# Reading the interface between a nanobody and a BrnT toxin

The target was a bacterial toxin of the BrnT family. Its binding site combined a helix and the adjoining loop, several strands, and loops near both ends of the chain.

Target sequence: MADFQNDEGHLEFTWDPNKATSNESKHGVSFEEASTVFRDPLARIFDNEIHSIEEPREIIIGHSTRNRLLLVCFTERGNKPHIFSARPATRRERQDYERHTWL

Starting nanobody: EVQLLESGGGLVQPGGSLRLSCAASGFTLNEDELSWVRQAPGKGPEWVSGIEGDDNSTYYADSVKGRFTISRDNSKNTLYLQMNSLRAEDTAVYYCARVKRKYYYYRILYRGQGTLVTVSS

This is the structural model for those sequences.
């Protein structure tokens, strides 16, 4: 299955186009918008509590260029983020994010 | 030592314009990405705009695209944000930040103390 590659500034991304379509249907978030979170210098990255032997998963929480706080699940493939899912943060996740973001 | 000093904030009516400046010392502006970040009262911080050190590519949050212009003057070691068509929701403290690319994401290395922009109707 061919992955879609998107270059956002100097960053490059991959994802499964079928997952991108279903994610947008389910959560109202395109992977194009999700990729813009990686440019947010205020974003925070966490290791996923579940690791696979083949591909560890990570979570980035930050704002898209549309100023939506998104939670994006990804893994590194060939020095690029591969996006699996993206959704708006819940109210509790936003509160936790704001509590730990300096300014 | 490294410093970023913002200036140019103030009170302005909706539809007005302001130009923010950020004077850098202790490093040259052309090495890393530079950004403007803002924080409105009672809200979390928001990235506004960035400019790449190597090719001067510019990027904007959708909320400011078409109204704000980021630029820099390497001879003065100064970053600028020209803000036009200002709206009440642009009211915030604006911070200039030096940003480092870490693999496939960005992190603030330094920021200034901020300059307050108030847009009141």
């Amino acid at each position: 299955m061919a992955d879609f590659q998107n270059d956002e500034g100097h960053l490059e991304f991959t994802w499964d186009p079928n997952k991108a379509t279903s994610n947008e249907s389910k959560h109202g978030v395109s992977f194009e918008e999700a990729s813009t979170v990686f440019r947010d210098p205020l974003a925070r990255i966490f290791d996923n509590e579940i690791h696979s032997i083949e591909e560890p998963r990570e979570i980035i929480i930050g704002h898209s260029t549309r100023n939506r706080l998104l939670l994006v699940c990804f893994t590194e493939r060939g020095n690029k983020p591969h996006i699996f899912s993206a959704r708006p943060a819940t109210r509790r996740e936003r509160q936790d994010y704001e509590r730990h973001t300096w300014l | 030592e490294v410093q970023l000093l913002e200036s140019g904030g103030g009170l302005v009516q909706p539809g007005g314009s302001l130009r923010l400046s950020c004077a850098a010392s202790g490093f040259t502006l052309n090495e890393d990405e530079l950004s403007w970040v803002r924080q409105a009262p009672g809200k979390g911080p928001e990235w506004v705009s960035g400019i790449e050190g190597d090719d001067n590519s510019t990027y904007y949050a959708d909320s400011v695209k078409g109204r704000f212009t980021i630029s820099r003057d390497n001879s003065k070691n100064t970053l600028y944000l020209q803000m036009n068509s200002l709206r009440a929701e642009d009211t915030a403290v604006y911070y200039c930040a030096r940003v480092k690319r870490k693999y496939y994401y960005y992190r603030i290395l330094y920021r200034g103390q901020g300059t307050l922009v108030t847009v009141s109707s």

All structures and changes in binding were computed, and none was checked by experiment. Numbering ran sequentially along each chain, without an antibody scheme. Each mutant was made from, and compared with, the best design so far, called the reference.

## Around the target's Arg39

E33R reversed the charge of CDR1's Glu33, which formed a salt bridge with target Arg39. For this mutant, predicted binding deteriorated sharply. No reliable bound structure emerged, plausibly because two positive side chains now faced each other.

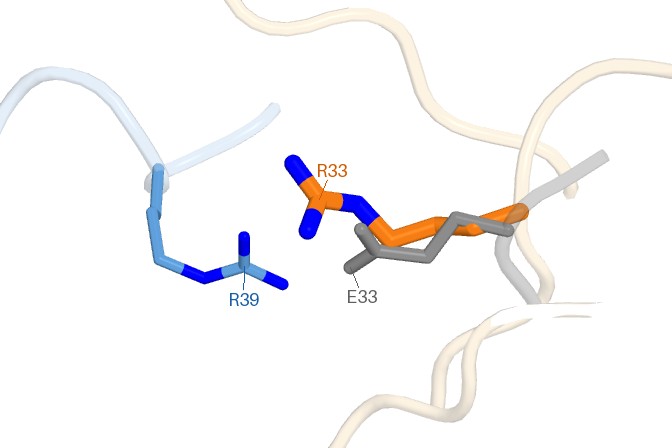
E33R overlaid on the reference pose near Arg39, with the old side chain gray, the new one orange and target residues blue. Only one of the repeated predictions is pictured each time, with dashes for its possible hydrogen bonds; only those that persist from model to model count as bonds in the text.

D54G and Y106F changed Asp54, which grazed target His10, and Tyr106, which lay against target Leu11, Arg39 and Pro41 and hydrogen-bonded to Arg39. Binding was expected to fall steeply. The nanobody could not be placed with confidence. Losing the tyrosine hydroxyl may have mattered, as may glycine's flexibility.

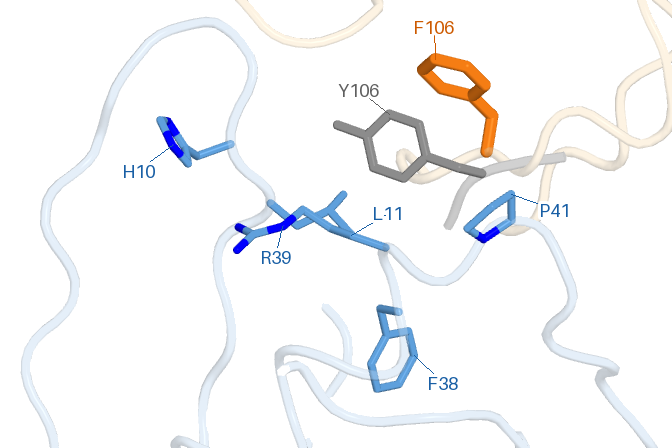
Y106F beside target Leu11, Arg39 and Pro41.

Once D54H and Y106D replaced the same two residues, the modelled interaction was severely undermined. No convincing complex formed. Aspartate probably could not replace the ring's packing, though the mutations were not separated.

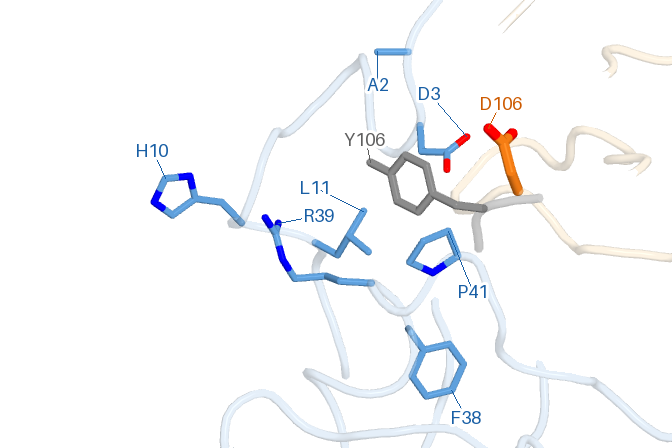
Y106D with target Leu11, Arg39 and Pro41.

## CDR3 and its neighbours

Y103K replaced a CDR3 tyrosine that only brushed target Leu11. This mutant outperformed the reference in predicted binding and took its place. Lys103 formed a salt bridge with target Glu76, suggesting that a flexible polar side chain suited this spot better than a little-used ring.

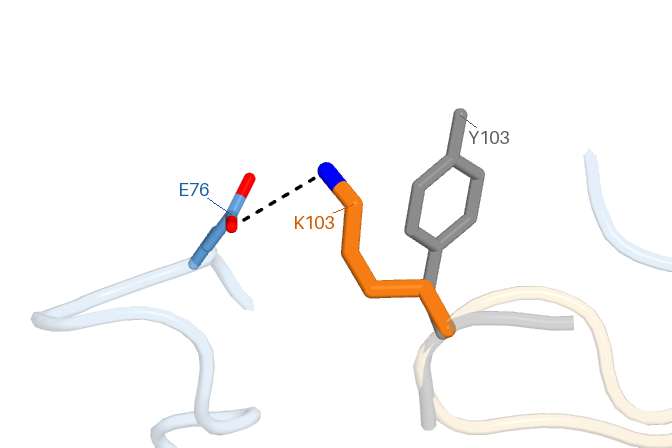
Y103K next to target Glu76.

D54N and Y105T altered Asp54, at the fringe of target His10, and Tyr105, which rested on target Ile45. Predicted binding persisted essentially unchanged, and neither mutation was kept. Asn54 had no stable contact and Lys103 lost its packing against target Glu76, but Thr105 still reached Ile45, so a smaller side chain apparently sufficed.

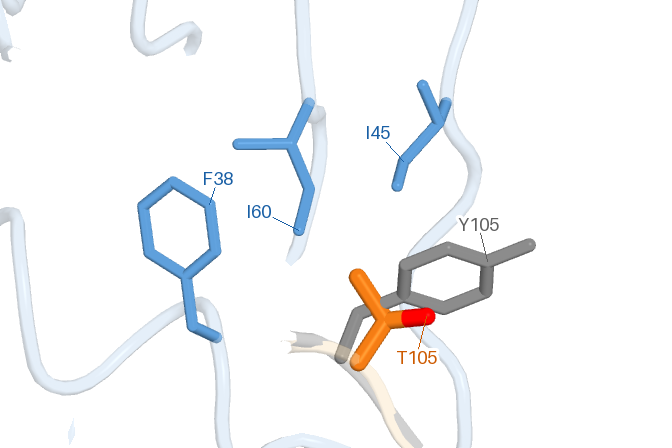
Y105T among target Phe38, Ile45 and Ile60.

R101S shortened Arg101, which leaned on target His10. Binding was expected to fall. Ser101 found no lasting partner, and Lys103 stopped packing against target Glu76, so the arginine may have both supplied contact and supported the loop.

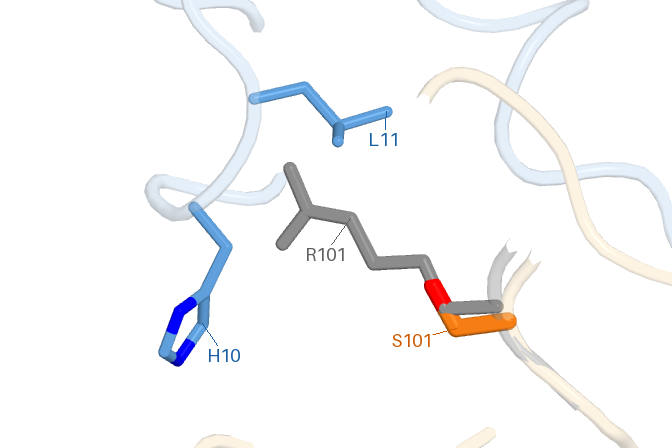
R101S near target His10 and Leu11.

V99L enlarged Val99, which sat against target Pro41. Once it was made, the modelled interaction was strengthened, and this mutant became the reference. Leu99 touched the same proline, and its extra carbon probably filled the space beside that nonpolar ring more snugly.

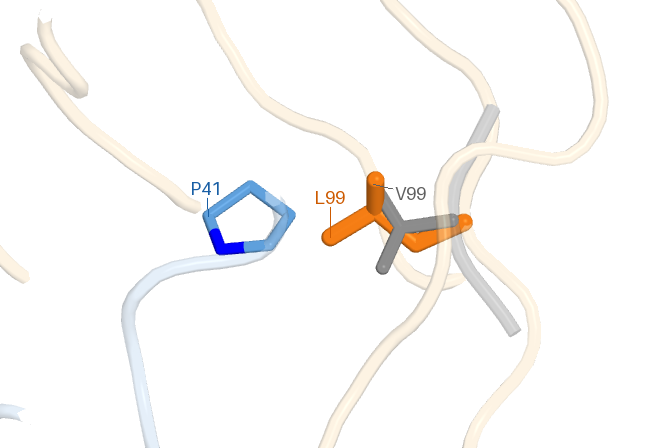
V99L beside target Pro41.

## The target's strands and Pro41

E52Y and Y104V came together. Glu52 formed a salt bridge with target Arg39, while Tyr104 nestled among target Phe38, Phe74, Glu76 and Pro81 and hydrogen-bonded to Glu58. The mutant's predicted binding fell far short of the reference. It had no dependable pose, which could reflect the lost charge pair, the lost ring, or both.

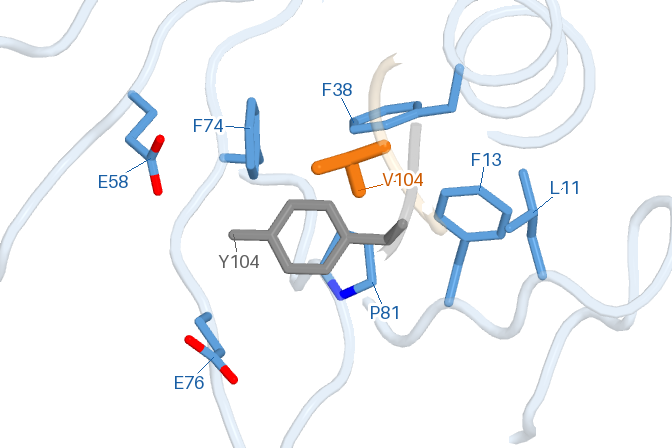
Y104V overlaid on the reference pose near target Phe38, Phe74, Glu76 and Pro81.

D55N and Y104L changed that same tyrosine along with Asp55, which hydrogen-bonded to target His10. Predicted binding deteriorated greatly. Asn55 scarcely reached His10, and Leu104 met target Glu76, Asn79, Lys80 and Pro81 but neither phenylalanine. The binder's Ile108 also left target Leu42. Either mutation could have been responsible.

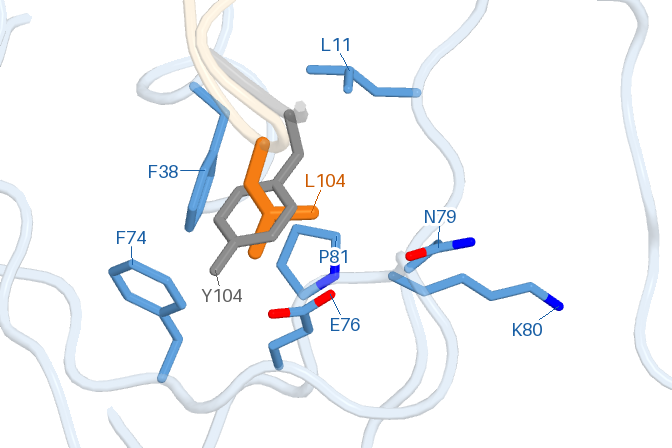
Y104L with target Glu76, Asn79, Lys80 and Pro81.

L99Y put an aromatic ring in place of the leucine touching target Pro41. Binding was expected to drop heavily. No credible complex emerged, suggesting that a space able to hold valine or leucine could not accommodate the bulkier, more polar tyrosine.

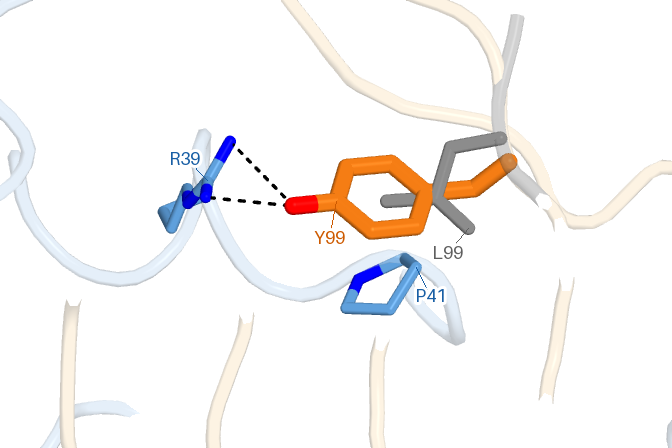
L99Y near target Arg39 and Pro41.

S35D and Y104F changed Ser35, which skimmed target Pro41, and Tyr104, on the patch around target Phe74. With both made, the modelled interaction was preserved, and the reference stayed. Asp35 lightly touched target Arg39 and Pro41, while the binder's Tyr106 and Ile108 lost Pro41 and Leu42, respectively. Phe104 had the same partners as Leu104, so those contacts did not explain the different outcomes, although an aromatic ring may have helped.

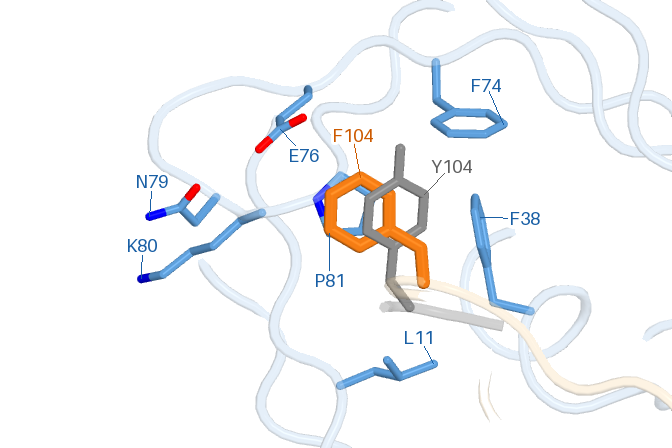
Y104F among target Glu76, Asn79, Lys80 and Pro81.

D55W and Y104R again replaced the aspartate bonded to target His10 and the tyrosine on the strands. In predicted binding, this mutant underperformed the reference. Trp55 lay against His10, and Arg104 touched target Pro81 and formed a salt bridge with Glu76. These contacts perhaps failed to offset the lost hydrogen bonds and aromatic packing, and the binder's Ile108 again left target Leu42.

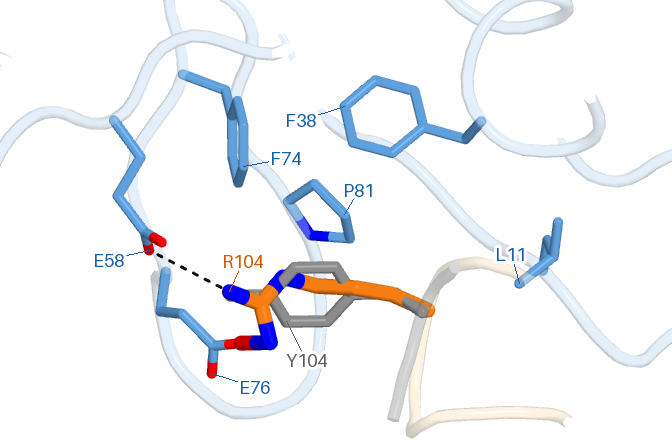
Y104R with target Phe74, Glu76 and Pro81.

## From the target's N-terminal loop to its tail

S57Y and R107Q altered two marginal residues: Ser57 grazed target His10, and Arg107 grazed target Pro41 and Ala43. Predicted binding improved, and both mutations entered the reference. Tyr57 covered His10 and hydrogen-bonded to the backbone of target Gly9, whereas Gln107 remained peripheral and the binder's Tyr106 lost its packing on Pro41. The new tyrosine contacts offered a plausible explanation, but neither mutation was tested alone.

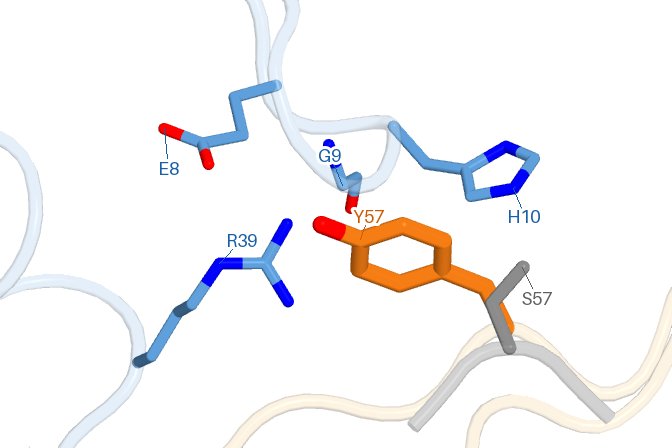
S57Y beside target Gly9 and His10.

K103N replaced the lysine that paired with target Glu76 and hydrogen-bonded to Asn79. Binding was expected to hold, and the reference kept its lysine. Asn103 hardly touched either partner. Elsewhere, Tyr104 gained a hydrogen bond to target Glu58, and the binder's Glu46 lost one to target Asn67. The salt bridge thus seemed dispensable, and Y103K may have helped partly by removing the tyrosine.

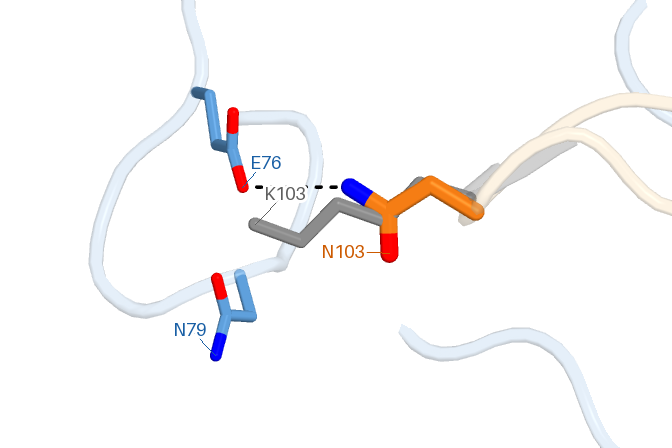
K103N near target Glu76 and Asn79.

Y104G removed a side chain that by then contacted target Phe74, Glu76, Lys80 and Pro81, with a hydrogen bond to Glu76. Once it was made, the modelled interaction was drastically weakened, leaving no trustworthy pose. This single mutation pointed to Tyr104 as an anchor, although glycine may also have loosened CDR3.

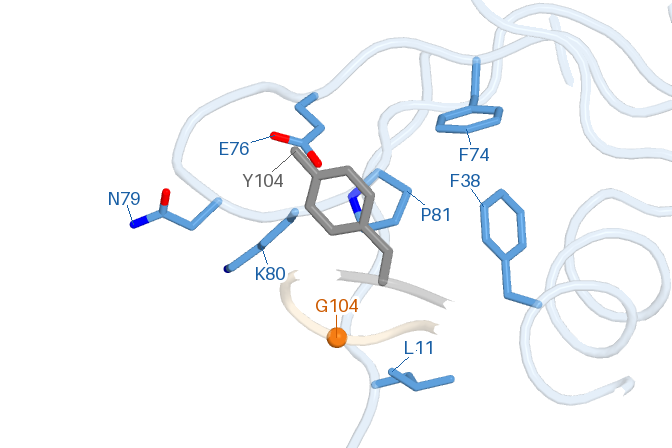
Y104G with target Phe74, Glu76, Lys80 and Pro81.

I108K placed a charge where Ile108 rested on target Pro41 and Leu42. The mutant's predicted binding lagged far behind the reference. Lys108 contacted target Trp102 instead, and the binder's Gln39 picked up target Leu103. Neither apparently made up for leaving a nonpolar patch, where a charge would be costly to bury.

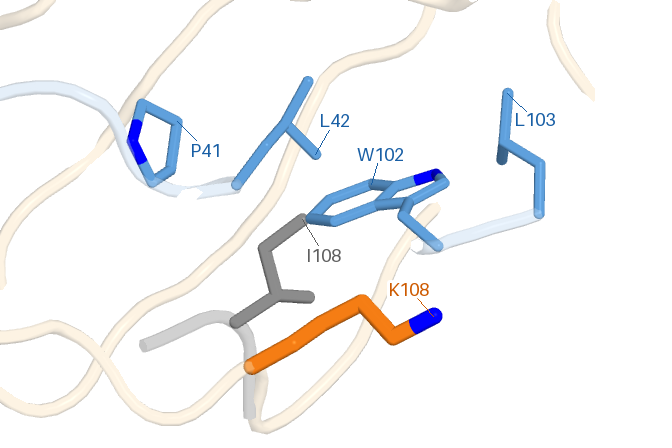
I108K among target Pro41, Leu42, Trp102 and Leu103.

## The whole interface

The best design carried S57Y, V99L, Y103K and R107Q. Its predicted binding was far better than that of the starting nanobody, and its interface was modelled with moderate confidence.

Final nanobody: EVQLLESGGGLVQPGGSLRLSCAASGFTLNEDELSWVRQAPGKGPEWVSGIEGDDNYTYYADSVKGRFTISRDNSKNTLYLQMNSLRAEDTAVYYCARLKRKKYYYQILYRGQGTLVTVSS

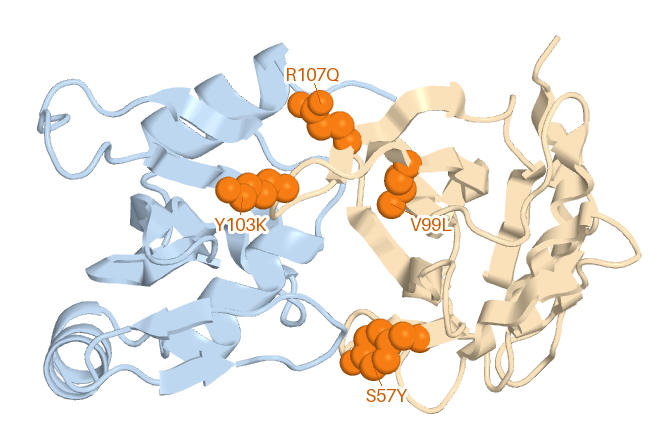
The final complex, with the target pale blue, the binder pale orange and the side chains changed from the start as orange spheres.

The predictions favored a binder with an aromatic ring at 104 against the target's strands, and aliphatic side chains at 99 and 108 over target Pro41 and Leu42. Near target Arg39 they favored Glu33 and, on the weaker evidence of double mutants, Glu52 and Tyr106. Near target His10 they favored Arg101 and, with the same caveat, Asp55 and Tyr57. Position 103 did well with lysine or asparagine, and 105 appeared to tolerate threonine. Framework residues such as Pro45, Trp47, Asp62 and Arg111 also made contacts but were never varied.

The changes to avoid, according to the predictions, were a positive charge at 33 or 108, a residue as large as tyrosine at 99, a short side chain at 101, and removal of the ring at 104.